Designing an antibody against bacterial 8-oxo-dGTP diphosphatase

A surface rich in glutamate, arginine and glutamine is comfortable in water, so a binder must compensate for the water it displaces. This site on bacterial 8-oxo-dGTP diphosphatase poses that problem for an antibody Fv. Every structure and outcome here reflects a computed view of the interface, not a laboratory measurement.

Target sequence: MVKVIRVVGAVIEHQGRILACRRHPDKAEGGKWEFPGGKVEPGETPQQALSREISEELDIHDAKVRDLVTRATTQSGDKRIDLACYQVDVTTLPSSSTDHDSMKWCTREQLSTLNWARADLPTVEKLTTRAATHESYSDRSKDAQR

Starting antibody: VH: QVQLQQSDAELVKPGASVKISCKASGYTYKMVFMHWAKQKPEQGLEWIGYIVLLNGNTKYNEKFKGKATLTADKSSSTAYMQLNSLTSEDSAVYFCKRIPLDHWGQGTTLTVSS VL: DIQMTQSPASLSVSVGETVTITCRASENIYGELAWYQQKQGKSPQLLVYAHSNLMDGVPSRFSGSGSGTQYSLKINSLQSEDFGSYYCQHLYNPVETFGGGTRLEIK

In silico complex, binder last:
């Protein structure tokens, strides 16, 4: 059985728009869109991993990881990807990313127009099948983060 | 190669304070979480809290608020834990550990003796 | 806070036996569980993360499993170097509590 790879992704929202990032062409699944993030390293909580990845990729060091949006396991080639996406608050908007060649701020309707990596699709579906609101999906107490 | 070097064992009297250090070297991550744990003789591990070396943010186990204070010196990559108002219940081995890629210091033995 | 109930507290077994240690969380931790081994006089070492992933260099006789609130560490064909204490720890939220521990003694 193929090992499951644990990954975290950030749903960063600003003025009703959500950040989508396009993978650099020479990475696995290059040219596809994803939520920024990365692998969970041994010993990290998902929230710690996400804070670290945002710091490394987007150069934002005070990001606040909020509620879990979606967690799902999908098949990607010969690997299984367990992706947990969290709502993330930032005080500074990212202007570049070390791992992405494009960034786009999308309305929820616009998310469906992008060519997403398979693992990110459950989160995209959740974000696009709910009524457009001025609020994130953080009103549930599933995340015990303080 | 990551190395965590903790300060030497301490023998102190009740009512005193002590400051234990944990110096990290060889890490490549920009954001490092330094955790602390307590282990009394013949007993299990208790999580005390962590400090983020990059920005100084902390999180504590409520049981240790007021007893432990976590600080860090970014320039020397050193985390500190101060323990106040010591009693014999504070006698233990204290470990630091680094996240990501779990790595533990060697432990610092604290003996509080009247 | 999420409480971790670990059992058994101690276990005396012979080399070659199979051992299972369990850990129950007071609420769903979504597989965010680690297992540590601590040999006497040493610092703990991470064995298993994300409930089932072995750290590099950990023998394949160790395996982790579980979901939801129920998790297990299994040691097949116990070896003499496996004695010591074992701890679970949840890594689900910022308050990362340990289980009470299991002392594994070789008969």
């Amino acid at each position: 059985m193929v090992k499951v790879i644990r990954v975290v992704g950030a749903v960063i929202e600003h003025q009703g728009r959500i950040l989508a990032c396009r993978r650099h062409p020479d990475k696995a699944e290059g040219g596809k869109w994803e939520f920024p993030g990365g692998k969970v390293e041994p010993g990290e909580t998902p929230q710690q991993a996400l804070s670290r990845e945002i710091s490394e990729e987007l150069d934002i060091h005070d990001a606040k990881v909020r509620d879990l949006v979606t967690r799902a396991t999908t098949q990607s080639g010969d690997k299984r990807i367990d992706l947990a996406c969290y709502q993330v608050d930032v005080t500074t908007l990212p202007s570049s990313s070390t791992d992405h060649d494009s960034m786009k701020w999308c309305t929820r309707e616009q998310l469906s127009t992008l060519n997403w990596a398979r693992a990110d699709l459950p989160t995209v579906e959740k974000l696009t099948t709910r009524a457009a609101t001025h609020e994130s999906y953080s009103d549930r107490s599933k995340d015990a983060q303080r | 190669q990551v190395q965590l070097q903790q300060s030497d064992a301490e023998l102190v009297k009740p009512g005193a304070s002590v400051k234990i250090s944990c110096k990290a070297s060889g890490y490549t991550y920009k954001m490092v979480f330094m955790h602390w744990a307590k282990q009394k003789p013949e007993q299990g591990l208790e999580w005390i809290g962590y400090i983020v070396l990059l920005n100084g943010n902390t999180k504590y186990n409520e049981k240790f608020k007021g007893k432990a204070t976590l600080t860090a010196d970014k320039s020397s990559s050193t985390a500190y834990m101060q323990l106040n108002s010591l009693t014999s219940e504070d006698s233990a081995v204290y470990f630091c550990k680094r996240i990501p890629l779990d790595h533990w210091g060697q432990g610092t033995t604290l003996t509080v003796s009247s | 806070d999420i409480q971790m109930t670990q059992s058994p507290a101690s276990l005396s077994v012979s080399v070659g036996e199979t051992v299972t240690i369990t850990c129950r969380a007071s609420e769903n931790i979504y597989g965010e569980l680690a297992w540590y081994q601590q040999k006497q006089g040493k610092s703990p070492q991470l064995l298993v993360y994300a409930h089932s992933n072995l750290m590099d260099g950990v023998p394949s006789r160790f395996s982790g499993s579980g979901s939801g609130t129920q998790y297990s560490l299994k040691i097949n064909s116990l070896q003499s170097e496996d004695f010591g204490s074992y701890y679970c720890q949840h890594l689900y939220n910022p308050v990362e509590t340990f289980g009470g521990g299991t002392r594994l003694e070789i008969k």

Numbering is sequential along each chain, and antibody residues are marked heavy or light. Each design is built from and compared with the reference, the best design so far.

Heavy F33 rests against target Q48. Is heavy F33Y a mutation I'd regret ordering? Probably; predicted binding gets worse. Tyrosine keeps the contact, so the contacts don't explain the loss, though its hydroxyl may be awkward to accommodate. The reference stays.

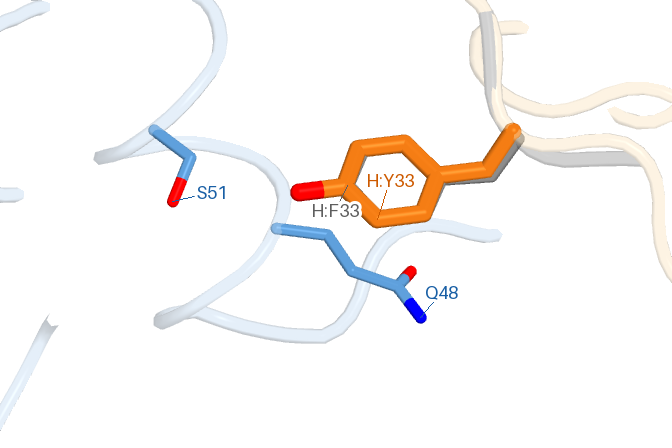
Heavy F33Y is shown with the old side chain gray, the new one orange, and target Q48 and S51 blue. In every panel, a dashed line is a polar contact in that particular model; only those that persist from model to model count as bonds in the text.

Heavy I99, in CDR-H3, lies against target G43 and E44. What's the likely effect of heavy I99M? A loss in binding is predicted, so it is dropped. Methionine touches the same residues, but heavy L101 loses its packing and backbone hydrogen bond with target P42. The longer side chain may displace the loop.

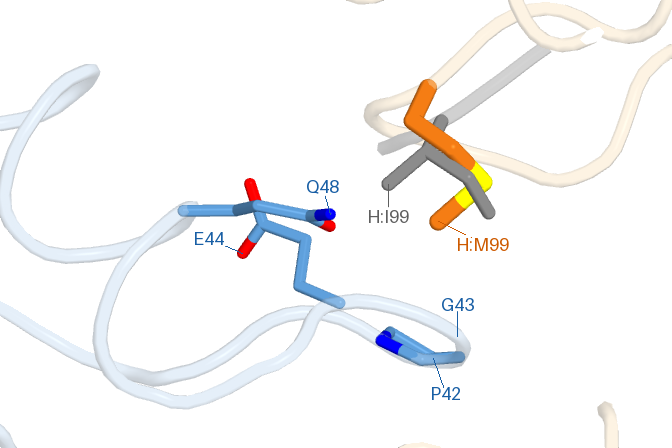
Heavy I99M is shown with target P42, G43, E44 and Q48.

Heavy F33 touches target Q48, and heavy L101 holds target P42. With heavy F33H and L101E, would the antibody lose grip? Yes, its predicted grip loosens greatly, and neither mutation is kept. No reliable bound arrangement emerges. Making both greasy side chains polar may be costly, but their effects cannot be separated.

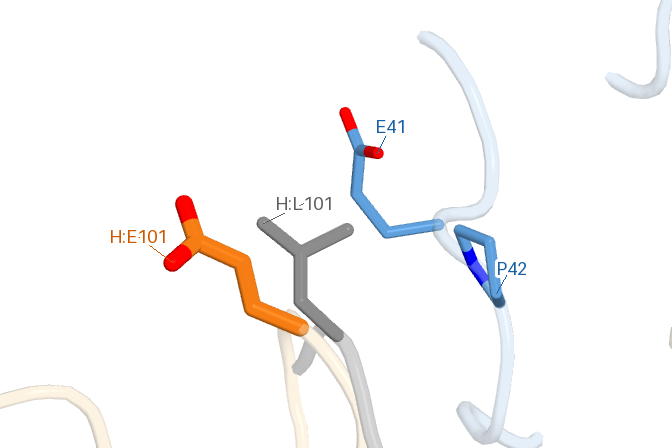
Heavy L101E, laid onto the reference's pose, is shown with target E41 and P42.

Heavy Y29 leans on target E41 and R52, while heavy K59 has no stable contact. Would I regret ordering heavy Y29E with K59R? Probably; predicted binding is far worse, and the reference stands. The antibody's placement becomes uncertain. Trading a ring for a negative charge near target E41 could hurt, although neither mutation is tested alone.

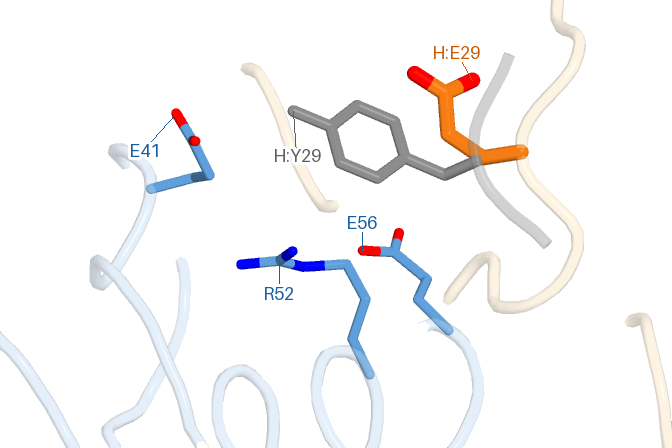
Heavy Y29E is shown with target E41, R52 and E56.

Heavy Y50 grazes target Q48, and the light Y92 backbone hydrogen-bonds to target Q47. What should heavy Y50E with light Y92N do? A large loss in binding is predicted, so both are discarded. The complex is too uncertain to assign contacts. Either ring might help shape the binding surface.

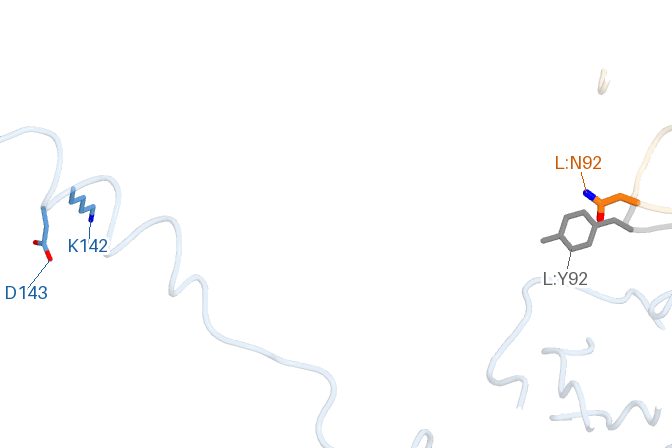
Light Y92N is shown with target K142 and D143.

Heavy L101 meets target P42 through packing and a hydrogen bond between backbones. Would heavy L101G loosen the grip? No, the predicted grip tightens, and this becomes the reference. Glycine keeps the hydrogen bond and gives up the packing. The leucine side chain appears dispensable, and glycine may let the loop settle more comfortably.

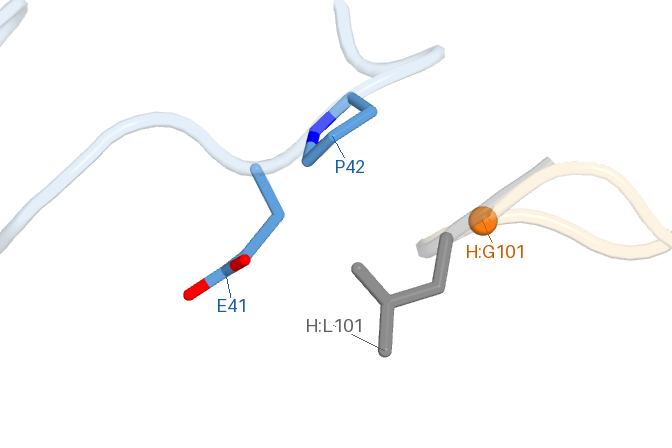
Heavy L101G is shown with target E41 and P42.

Heavy I99 contacts target G43 and E44, while light P94 only brushes target Q47. Would ordering heavy I99T with light P94D bring regret? No, predicted binding improves, and both carry forward.

Threonine retains only target G43. The aspartate hydrogen-bonds to target T45 and Q48, and engages target Q47 through packing and its own backbone. Heavy Y50 now rests on target Q48, while light Y92 loses its bond to target Q47 and light E96 its packing against target T45. The new polar bonds may help, but neither mutation earns sole credit.

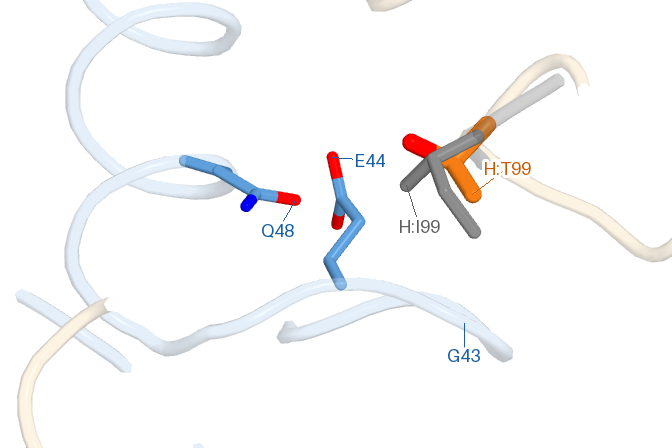
Heavy I99T is shown with target G43, E44 and Q48.

Heavy M31 now spans target S51, R52, S55 and H61, while heavy V52 makes no lasting contact. What's the likely effect of heavy M31L with V52I? Predicted binding weakens, so the reference holds. Leucine loses target R52, and isoleucine gains no partner. The lost packing or crowding within the antibody could be responsible.

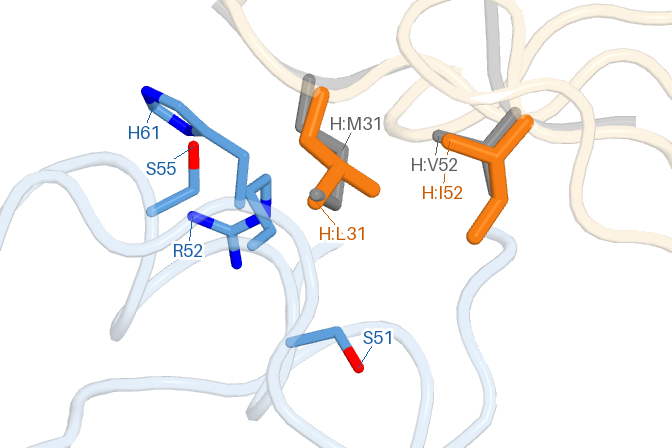
Heavy M31L and V52I are shown with target S51, R52, S55 and H61.

Heavy M31 has those same partners, and light V95 has no consistent one. If heavy M31L came with light V95P, would the grip loosen? No, the predicted grip stays about the same, and the pair is not adopted. Leucine here keeps target R52 and S55, while proline stays out of steady contact. Light Y30 and E96 gain packing against target R71 and T45, respectively. Light D94 loses its bonds to target T45 and Q48 and its packing against target Q47. These shifts may cancel.

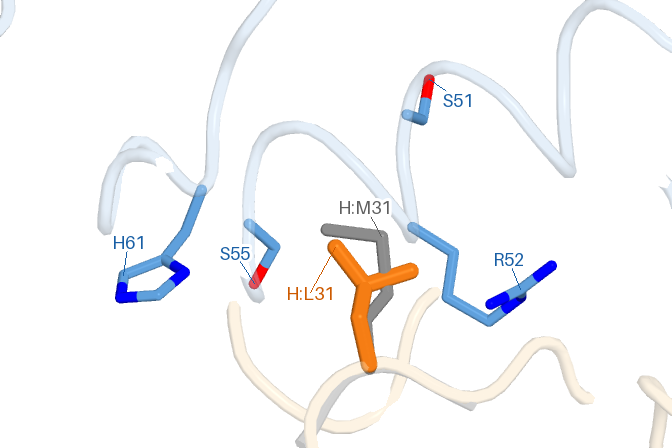
Heavy M31L is shown with target S51, R52, S55 and H61.

The light Y30 backbone hydrogen-bonds to target R71, and light N93 skims target Q47. Would I regret ordering light Y30W with N93S? No, computed binding improves, making this the reference.

Tryptophan lies against target R71 without the backbone bond, and serine grazes target T45 and Q47. Light E96 regains packing against target T45, while light D94 sheds the same contacts as in the previous design. A broad aromatic face suits arginine's flat, charged group and may explain the gain, though serine could contribute.

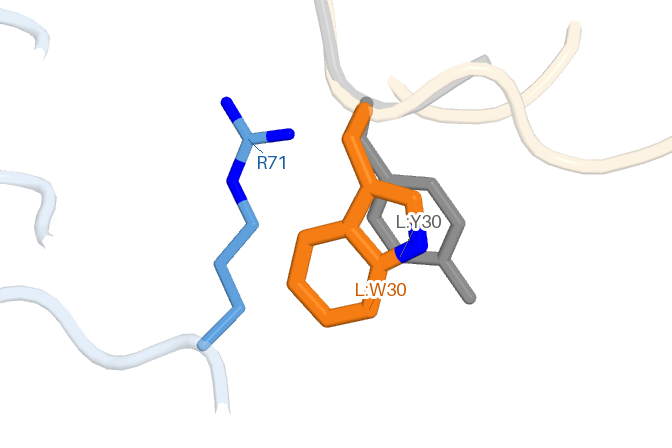
Light Y30W is shown with target R71.

Heavy F33 still sits against target Q48. What's the expected effect of heavy F33G? A large predicted loss in binding, so phenylalanine stays. Glycine makes no sustained contact, and removing the ring probably leaves a gap beside the glutamine.

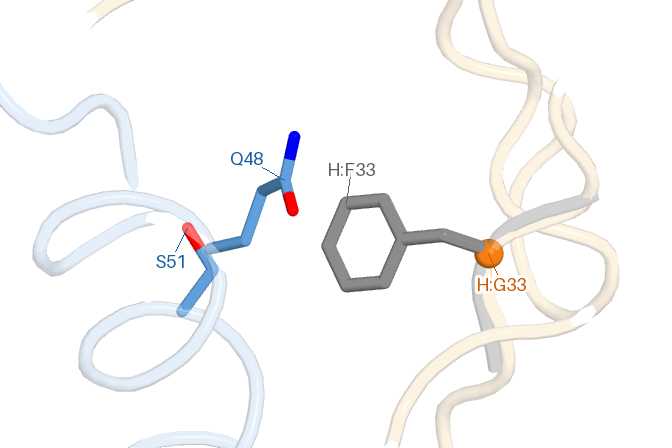
Heavy F33G is shown with target Q48 and S51.

Heavy F33 covers target Q48, while light Y92 lightly touches target T45, P46 and Q47. Would heavy F33L with light Y92E lose grip? Yes, the modelled grip loosens sharply, and both are dropped. Leucine still reaches target Q48, glutamate brushes target T45 and Q47, and light E96 loses its packing against target T45. Leucine may replace a flat ring poorly, but the added charge could also be at fault.

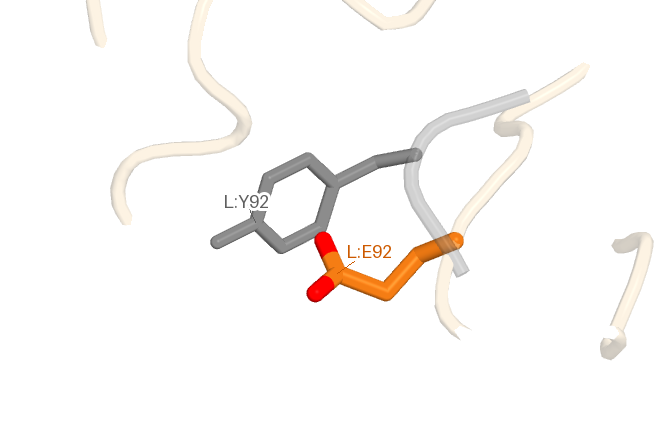
Light Y92E is shown with no target residue near enough to draw.

Light A50 touches target R6. Is light A50F an order I'd regret? Not really; predicted binding is about the same, and the reference remains. Phenylalanine reaches target V4 as well as R6, and the light W30 backbone gains a hydrogen bond to target R71. There seems to be room for bulk, without a clear reward.

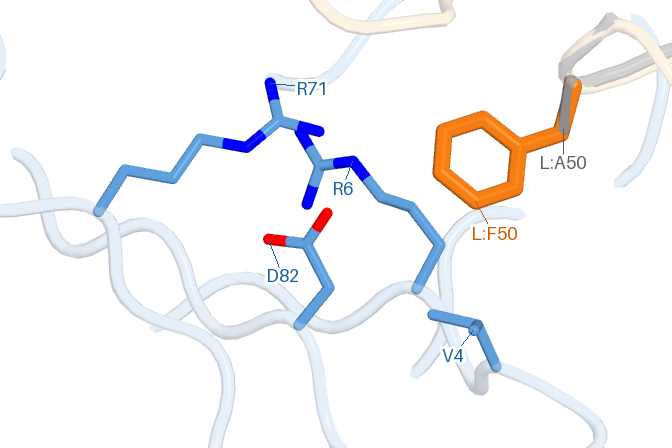
Light A50F is shown with target V4, R6, R71 and D82.

Light E32 forms salt bridges with target R6 and R71 and rests on target P46. What's the likely effect of light E32D? No real change is predicted, so glutamate stays. Aspartate preserves these contacts, and the light W30 backbone again bonds to target R71. The arginines may be flexible enough to meet either acid.

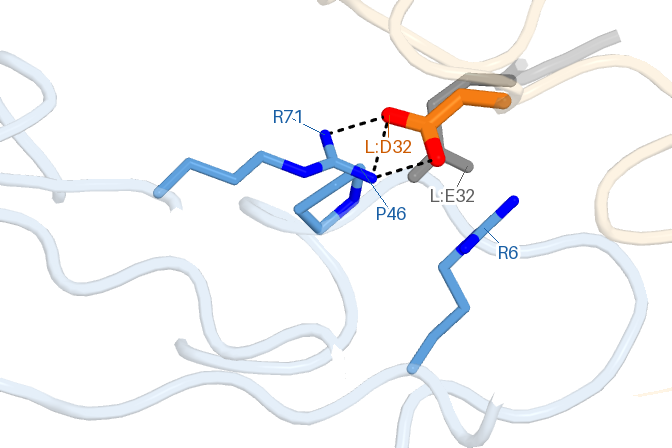
Light E32D is shown with target R6, P46 and R71.

The best design carries heavy I99T and L101G with light Y30W, N93S and P94D, and is predicted to bind far better than the start.

Final antibody: VH: QVQLQQSDAELVKPGASVKISCKASGYTYKMVFMHWAKQKPEQGLEWIGYIVLLNGNTKYNEKFKGKATLTADKSSSTAYMQLNSLTSEDSAVYFCKRTPGDHWGQGTTLTVSS VL: DIQMTQSPASLSVSVGETVTITCRASENIWGELAWYQQKQGKSPQLLVYAHSNLMDGVPSRFSGSGSGTQYSLKINSLQSEDFGSYYCQHLYSDVETFGGGTRLEIK

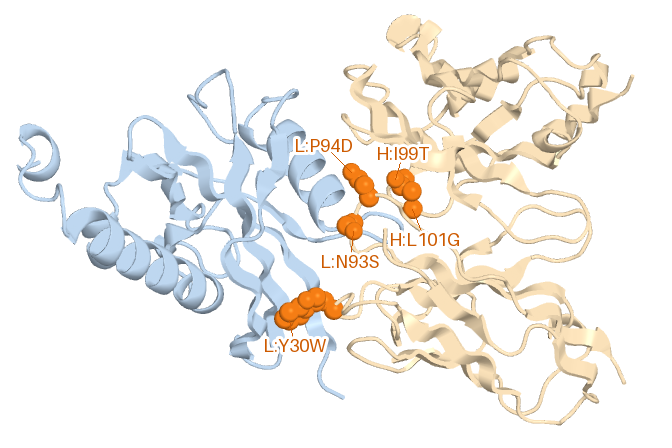
The final complex is shown with the target pale blue, the antibody pale orange, and side chains that differ from the start as orange spheres.

For this target, the predictions favor phenylalanine at heavy 33 against target Q48, glycine at heavy 101 bonding to the target P42 backbone, and either acid at light 32 facing target R6 and R71. They also favor threonine at heavy 99 with aspartate at light 94, and tryptophan at light 30 with serine at light 93, though only as tested pairs. Heavy Y29, M31 and P100 pack around target R52. Heavy K30 pairs with target D59 and light E96 bonds to target Q48, but neither is varied.

The predictions discourage tyrosine or glycine at heavy 33 and methionine at heavy 99. They also caution against new glutamates at heavy 29, 50 or 101 or light 92, although each comes with a second mutation that may share the blame.